# Antibody variants against a DUF2795 domain-containing protein

The target was a DUF2795 domain-containing protein from Halobacteria.

Target sequence: MGAITLNELTDRLATLSYPVSLETVDRELGDTTLQLADGETTIGETLELVGTDRFDSENELESELFGALPRNAVGEPYQSEGEG

Starting antibody Fv, numbered sequentially along each chain: VH: EVQLLESGGGLVQPGGSLRLSCAASGFTFSDYAMSWVRQAPGKGLEWVSSIGSDDGRTYYADSVKGRFTISRDNSKNTLYLQMNSLRAEDTAVYYCARNIRRGVLSRFGLAVWGQGTTVTVSS VL: QAVLTQPASLSASPGASASLTCTLRSGLSIGISFVYWYQQKPGSPPQYLLRYYSDSRKQQGSGVPSRFSGSKDASANAGILLISGLQSEDEADYYCMINHALQAVFGGGTKLTVL

The two are predicted to dock like this:
């Protein structure tokens, strides 16, 4: 299993058939390594942070995954500059 | 009540083989990922292997890859560890453990532990 | 270099608090890791205490008293197990664990002595 960046996540989420359960996302993509600004994790561990168990679209799933990650993992210093 | 009962430990010579079993009760076995964790005498915990709830995916520590095989029989509520080419450093108490949650979401989060079975590899 | 480092031992008095650290090696981030904690008393199997990712995403093990809690020290790249109101039965070995590289990785353990 290869590592992917957040930029590549959209393409991987598009390979799923929606609507999709949390369990199915974990089975299909859970072992995929996700490279972040200050380290790496897996999609499976990131799914532990998500509060819903079903996703009707890839946009919904992507939003839940990005929203679950801490700000410094998704480039908090750059994001802070963009806000201000 | 959830119970995990390991068996199959014993004394074996280097290069030998053993098969460990873990009998599970008190929960729907097929819903949970299961793991083996070992502890050498006077040492810390070392994860050995895990198997997914559907028997489709297995994971191994580098120290045992190619020598150990994890498997499960959901009809018997039993987890297995086939240990081949045993070495002195494999001497440990081997624990069976169940994941915290159903499915695979906490891949290696280990909430329920058995009593352990002792494996001694010595000439 | 070990992935997780725990001090080998720690002593504290009854009624005090103990803060057990679990330091993740340089190049990895505690901020994106669930930290799992286990207690093991002599002659017994480990028991799950809790896991901690953040104050909003944490889980206490079944029957584990609320005086056991998890946290993180981001500047030290460490998970922390806090045991308040120490009792003699808290004397045990304590292990942290994370998932890393598709493996479960344990720290070396801390022996807590309550004197």
């Amino acid at each position: 299993m290869g590592a992917i960046t957040l930029n590549e996540l959209t393409d991987r989420l598009a390979t799923l058939s929606y609507p999709v359960s949390l369990e199915t996302v974990d089975r299909e993509l859970g072992d995929t390594t996700l490279q972040l600004a200050d380290g790496e994790t897996t999609i499976g561990e990131t799914l532990e942070l998500v509060g819903t168990d079903r996703f009707d679209s890839e946009n919904e799933l992507e939003s839940e995954l990005f929203g679950a990650l801490p700000r410094n993992a998704v480039g908090e210093p750059y994001q802070s500059e963009g806000e201000g | 009540e959830v119970q995990l009962l390991e068996s199959g430990g014993g004394l074996v010579q280097p290069g030998g083989s053993l098969r460990l079993s873990c009998a599970a009760s008190g929960f729907t076995f097929s819903d949970y990922a299961m793991s083996w964790v070992r502890q050498a005498p006077g040492k810390g915990l070392e994860w050995v292997s895990s198997i997914g709830s559907d028997d489709g995916r297995t994971y191994y520590a580098d120290s045992v890859k190619g020598r150990f095989t994890i498997s499960r029989d959901n009809s018997k509520n039993t987890l297995y560890l086939q240990m081949n080419s045993l070495r002195a450093e494999d001497t440990a108490v081997y624990y069976c453990a169940r994941n915290i949650r159903r499915g695979v979401l906490s891949r290696f989060g280990l909430a329920v532990w058995g009593q352990g079975t002792t494996v001694t590899v010595s000439s | 270099q070990a992935v997780l480092t725990q001090p080998a031992s720690l002593s504290a008095s009854p009624g005090a608090s103990a803060s057990l650290t679990c330091t993740l090696r340089s190049g990895l981030s505690i901020g994106i890791s669930f930290v799992y904690w286990y207690q093991q008393k002599p002659g017994s199997p480990p028991q799950y205490l809790l896991r901690y990712y953040s104050d909003s995403r944490k889980q206490q093990g079944s029957g584990v008293p609320s005086r056991f809690s998890g946290s993180k020290d981001a500047s030290a790249n460490a998970g922390i197990l806090l045991i308040s109101g120490l009792q003699s039965e808290d004397e045990a070995d304590y292990y942290c664990m994370i998932n890393h590289a598709l493996q479960a990785v344990f720290g070396g353990g801390t022996k807590l002595t309550v004197l």

All structures and outcomes here were predicted by computation, with effects judged at the modelled interface rather than measured.

## Light-chain Y53K

Light-chain Y53, in CDR-L2, rested against target L49. Its replacement by lysine was strongly disfavored by the calculation. The mutant could not be placed reliably on the target, perhaps because a flexible, charged side chain was a poor partner for a leucine.

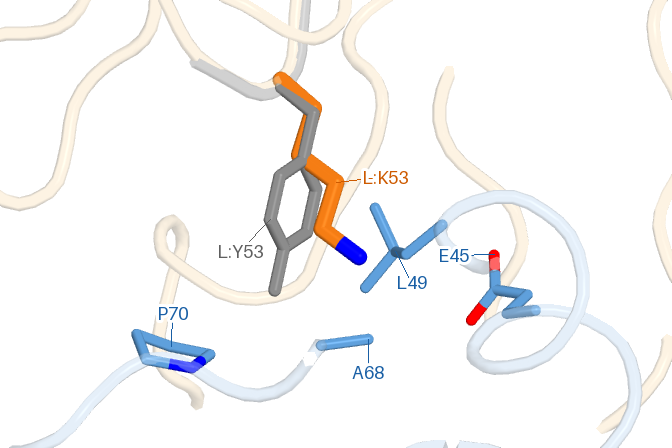
Light-chain Y53K overlaid on the earlier pose, with the old side chain gray, the new one orange and target E45, L49, A68 and P70 blue. Dashes in these pictures mark polar contacts in a single prediction; the description keeps to bonds found in a majority of the models.

## Light-chain N99Y

In CDR-L3, light-chain N99 only grazed target E45. Tyrosine here reduced predicted binding. The ring packed against E45 and the heavy chain gained some packing, while heavy-chain S106 lost its hydrogen bonds to target E48. These mixed changes did not clearly explain the decline.

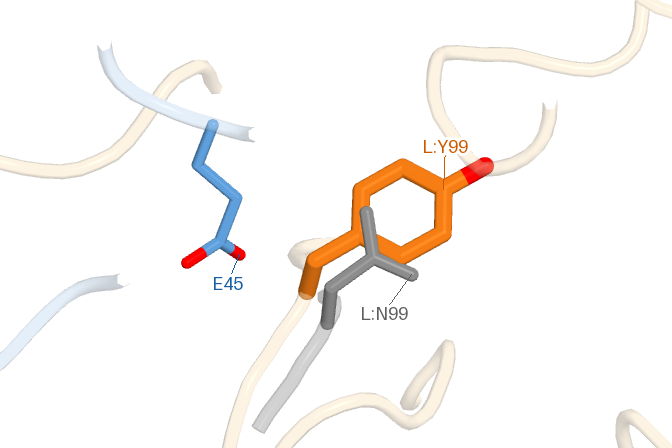
Light-chain N99Y beside target E45.

## Light-chain I32F

Light-chain I32, in CDR-L1, sat against target L36, G39, E40 and P70. Phenylalanine was predicted to be very harmful. It traded target E40 for A73, and the pose shifted: light-chain S29 stopped packing against target D38, and light-chain Y53 hydrogen-bonded to the backbone of target A68. The rearrangement may have cost more than the ring's size itself.

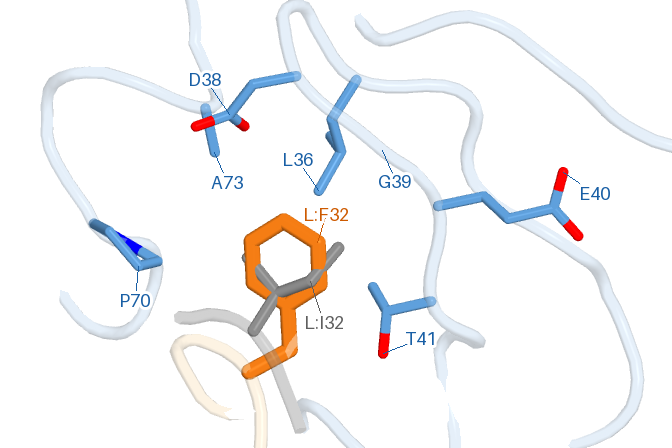
Light-chain I32F among target L36, G39, E40, P70 and A73.

## Heavy-chain V104N and S106K, light-chain Y53L

In CDR-H3, heavy-chain V104 touched target D26 and heavy-chain S106 hydrogen-bonded to target E48, while light-chain Y53 met target L49. With all three mutated, predicted binding was greatly reduced. No trustworthy pose emerged, so neither the new contacts nor the responsible mutation could be identified.

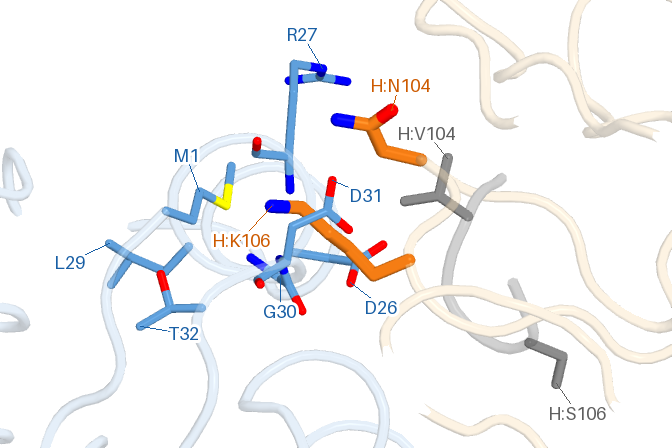
Heavy-chain S106K and V104N overlaid on the earlier pose, near target D26, R27, G30 and D31.

## Heavy-chain L105Y

Heavy-chain L105, in CDR-H3, lay against target L22 and D26. Tyrosine was predicted to be harmless, and the starting design remained the running best. The new residue left L22 but stayed on D26, adding a backbone hydrogen bond to it. Heavy-chain S106 again lost its hydrogen bonds to target E48, which suggested that they were not essential.

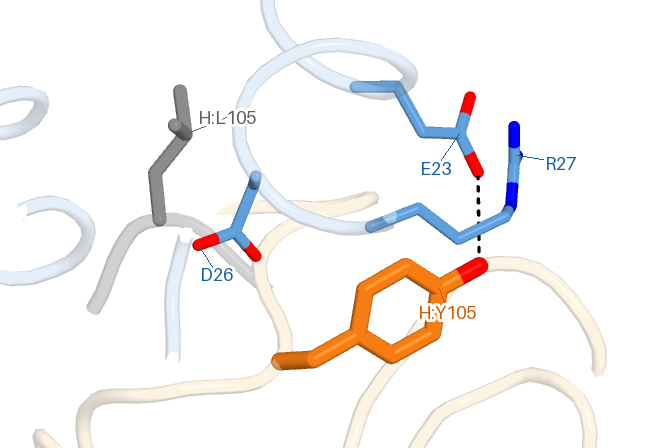
Heavy-chain L105Y near target E23, D26 and R27, with the old binder overlaid on the new pose.

## Heavy-chain G52K

Heavy-chain G52, in CDR-H2, had no consistent contact with the target. Lysine improved predicted binding, and this mutant became the running best. The lysine formed a salt bridge with target D26. Heavy-chain V104 and L105 gained packing against target E23 and E48, respectively, while heavy-chain R101 lost its salt bridge to E48. The benefit could have come from the charge, or simply from replacing a flexible glycine.

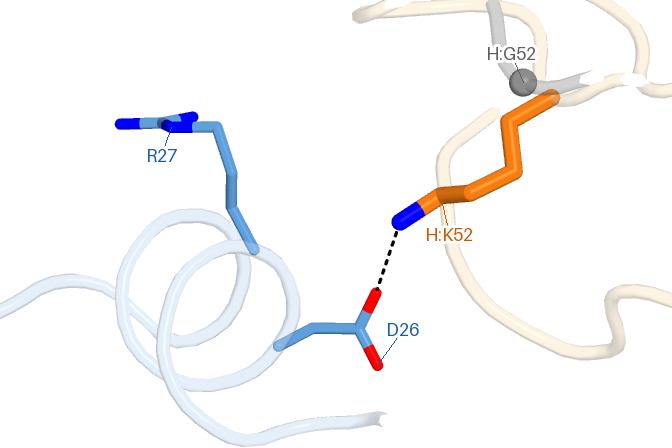
Heavy-chain G52K beside target D26 and R27.

## Light-chain R57H

Light-chain R57, in CDR-L2, packed against target L49 and hydrogen-bonded to its backbone. The calculation favored histidine, which joined heavy-chain G52K in the running best. Both interactions persisted, so the contacts did not explain the gain. Possibly the shorter side chain gave up less freedom in making them.

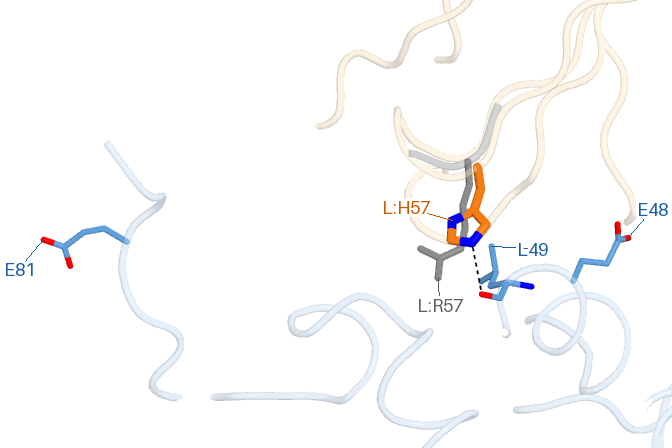
Light-chain R57H with target E48, L49 and E81.

## Heavy-chain L105P

In the running best, heavy-chain L105 touched target L22, D26, L47 and E48. Proline left predicted binding essentially unchanged and was not carried forward. It retained only the D26 contact, while heavy-chain V104 moved from target E23 to L22. That neighbor may have made up for some of the lost hydrophobic packing.

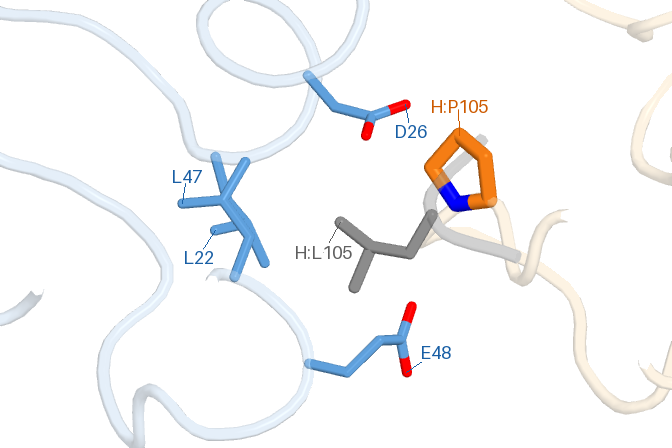
Heavy-chain L105P with target L22, D26, L47 and E48.

## Heavy-chain L110A, light-chain I30V and I32L

Neither heavy-chain L110 in CDR-H3 nor light-chain I30 in CDR-L1 touched the target consistently, whereas light-chain I32 met target L36, G39, E40 and P70. Together, the mutations were predicted to be helpful, and all three entered the running best. Light-chain L32 kept the same partners, the other two positions still had none, and light-chain S29 lost its hydrogen bond to target D38. The loops may have fitted together better, but no single mutation could be credited.

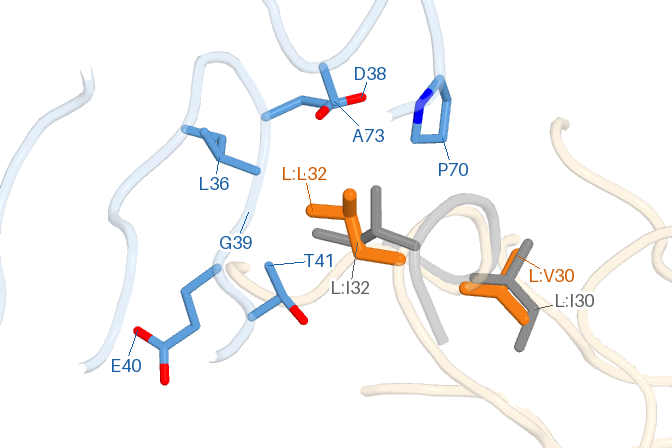
Light-chain I32L and I30V with target L36, D38, G39, E40 and P70.

## Heavy-chain D54W and R101N, light-chain Y53M

In the running best, heavy-chain D54 in CDR-H2 formed a salt bridge with target R27, heavy-chain R101 in CDR-H3 was again paired with target E48, and light-chain Y53 touched target L49. The triple mutant was disfavored by the calculation. Tryptophan packed against target E23 and R27, asparagine found no lasting partner, and methionine stayed on L49. The new packing probably failed to repay the lost charge pairs, though the effects were not separated.

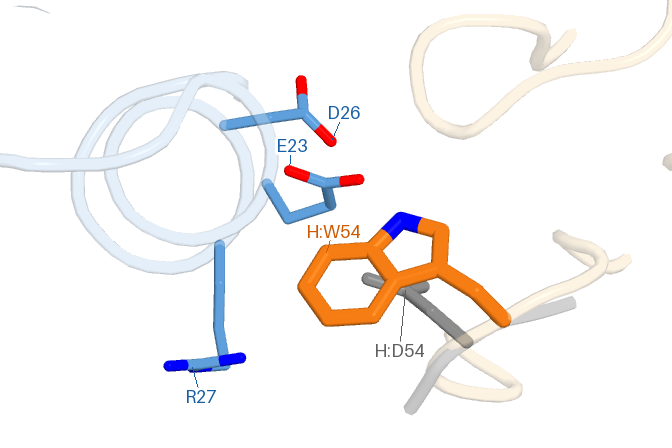
Heavy-chain D54W near target E23, D26 and R27.

## Heavy-chain D54E and Y59R, light-chain S29W

Heavy-chain D54 paired with target R27, its CDR-H2 neighbor Y59 packed against and hydrogen-bonded to target D31, and light-chain S29 in CDR-L1 touched target D38. Predicted binding was sharply reduced in this mutant. Arginine formed a salt bridge with D31, and tryptophan spread across target D38, P70, N72 and A73. However, the longer glutamate lay near the like charge of target D26, heavy-chain R107 lost its bridge to D26, and light-chain F34 stopped packing against target E45. Repulsion was a plausible contributor.

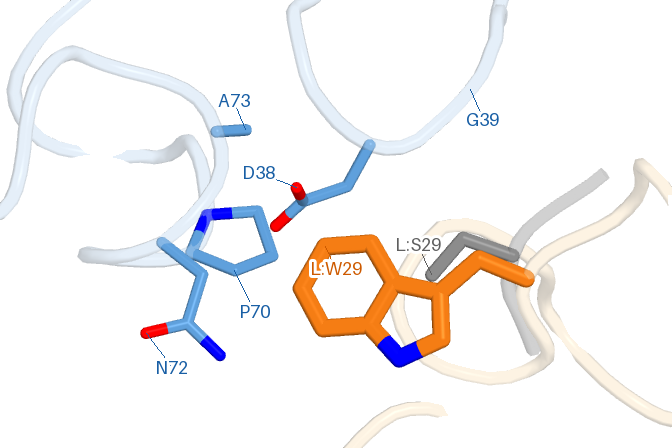
Light-chain S29W with target D38, G39, P70, N72 and A73.

## Heavy-chain Y59M

Heavy-chain Y59 offered target D31 both packing and a hydrogen bond. Methionine was predicted to be harmful. It made no stable contact, heavy-chain K52 switched its salt bridge from target D26 to D31, and heavy-chain L105 left target L22 while gaining a backbone hydrogen bond to D26. A rigid ring bearing a hydroxyl probably suited D31 better than a flexible, nonpolar chain.

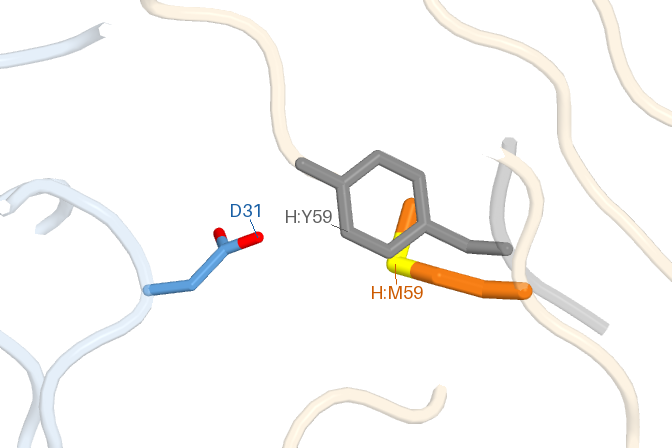
Heavy-chain Y59M beside target D31.

## Light-chain Y53F

This mutation removed the hydroxyl from light-chain Y53, which leaned on target L49. Predicted binding was about the same, so the running best kept tyrosine. Phenylalanine held L49 and also reached target P70, while heavy-chain D55 lost contact with target R27. Set beside the lysine result, this suggested that the ring mattered more than its hydroxyl.

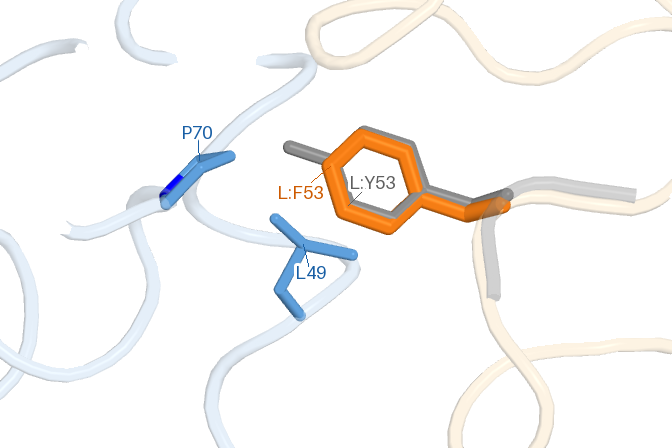
Light-chain Y53F with target L49 and P70.

## Heavy-chain Y59K and R107K, light-chain G31Y

Heavy-chain Y59 contacted target D31, heavy-chain R107 in CDR-H3 formed salt bridges with both target D26 and D31, and light-chain G31 in CDR-L1 brushed target P70. The calculation strongly disfavored the combination. Heavy-chain K59 paired with D31, but heavy-chain K107 turned away to hydrogen-bond with target T42 and pack against G44 and E45. The new tyrosine still hardly reached P70. Heavy-chain S106 gained hydrogen bonds to D26, and light-chain F34 lost its packing against target E45. Losing the arginine's broad head group, which can span two carboxylates, likely contributed, although that mutation was not tested alone.

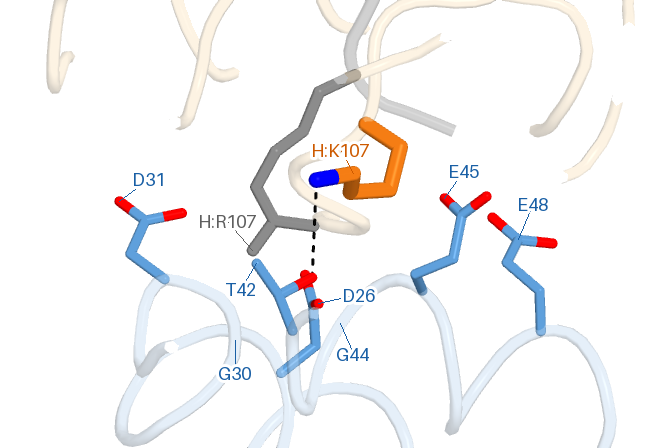
Heavy-chain R107K with target D26, D31, T42, G44 and E45.

## Heavy-chain K52N

Heavy-chain K52 formed a salt bridge with target D26. Asparagine was predicted to be harmless, and lysine stayed in the running best. The new side chain had no regular target contact, and heavy-chain D55 came off target R27. The bridge thus appeared dispensable, so the earlier gain may have owed more to replacing glycine.

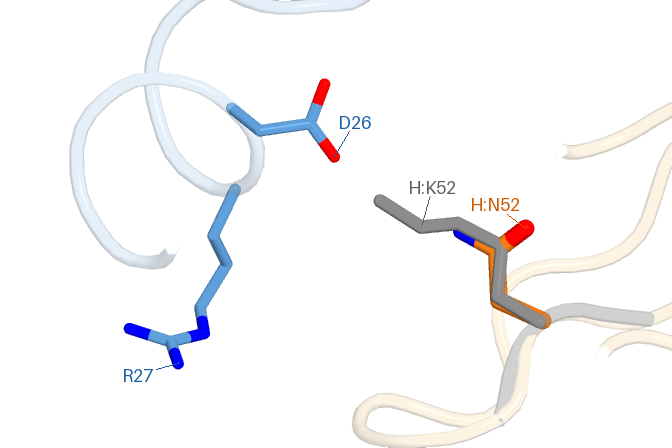
Heavy-chain K52N near target D26 and R27.

## Light-chain L32Y

Light-chain L32 covered target L36, G39, E40 and P70. The calculation neither favored nor disfavored tyrosine, and leucine was retained. Tyrosine kept those partners, added packing against target D38 and A73, and made a hydrogen bond to D38 and a backbone hydrogen bond to target T41. A ring could therefore fit here. Its hydroxyl, or the intervening mutations, might explain the contrast with phenylalanine.

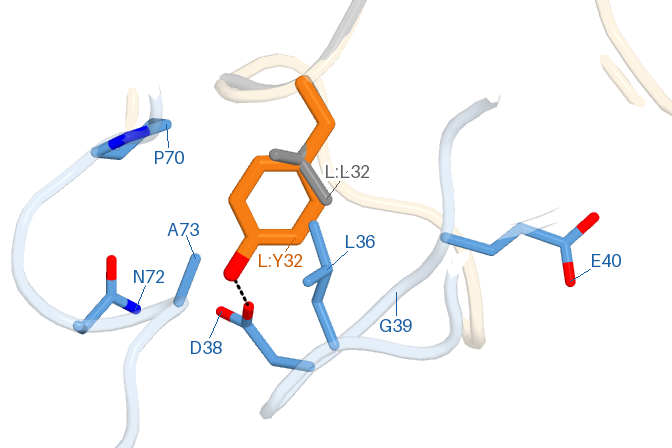
Light-chain L32Y among target L36, D38, G39, E40, P70 and A73.

## Heavy-chain V104L, light-chain S29G and S33G

Heavy-chain V104 packed against target E23 and D26. In CDR-L1, light-chain S29 touched target D38 and light-chain S33 skimmed target E45. Mutating all three reduced predicted binding. Leucine added target L22, while both glycines scarcely met their partners. Light-chain L32 gained a backbone hydrogen bond to target T41, and light-chain F34 lost its packing against E45. The glycines may have loosened the loop, but their effect was not isolated.

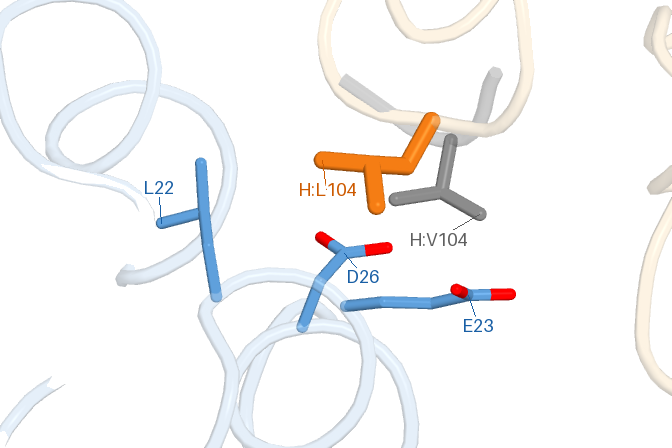
Heavy-chain V104L with target L22, E23 and D26.

## The resulting design

The overall best carried heavy-chain G52K and L110A with light-chain I30V, I32L and R57H. Its predicted binding was greatly improved over the start, and its interface was modelled with confidence.

Final sequence: VH: EVQLLESGGGLVQPGGSLRLSCAASGFTFSDYAMSWVRQAPGKGLEWVSSIKSDDGRTYYADSVKGRFTISRDNSKNTLYLQMNSLRAEDTAVYYCARNIRRGVLSRFGAAVWGQGTTVTVSS VL: QAVLTQPASLSASPGASASLTCTLRSGLSVGLSFVYWYQQKPGSPPQYLLRYYSDSHKQQGSGVPSRFSGSKDASANAGILLISGLQSEDEADYYCMINHALQAVFGGGTKLTVL

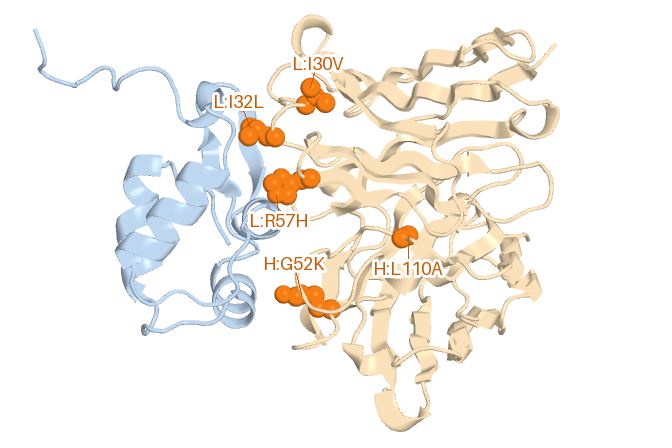
The whole final complex, with the target pale blue, the binder pale orange and side chains that differ from the start as orange spheres.

## What this target wants from a binder

The predictions favored complementary charges and hydrogen bonds around target D26, R27 and D31. Heavy-chain R107 spanned both aspartates, heavy-chain R57 and Y59 held D31, and heavy-chain D54 paired with R27. Target E48 was met by heavy-chain R101 and light-chain R51. Among these binder positions, only Y59 was mutated alone, and tyrosine was preferred to methionine.

Around target L49, the calculation favored an aromatic ring at light-chain 53 and histidine over arginine at light-chain 57, alongside light-chain F34. The patch around target L36 and P70 accepted leucine or tyrosine at light-chain 32. Heavy-chain 52 did better with lysine than glycine, with asparagine serving about as well as lysine, and heavy-chain 105 tolerated quite different side chains.

The predictions argued against lysine at light-chain 53 and, at least in the starting design, phenylalanine at light-chain 32. They also disfavored combinations that broke the charge pairs of heavy-chain D54, R101 or R107, brought an acid near target D26, or added glycines to CDR-L1. Extra contacts alone did not reliably improve predicted binding.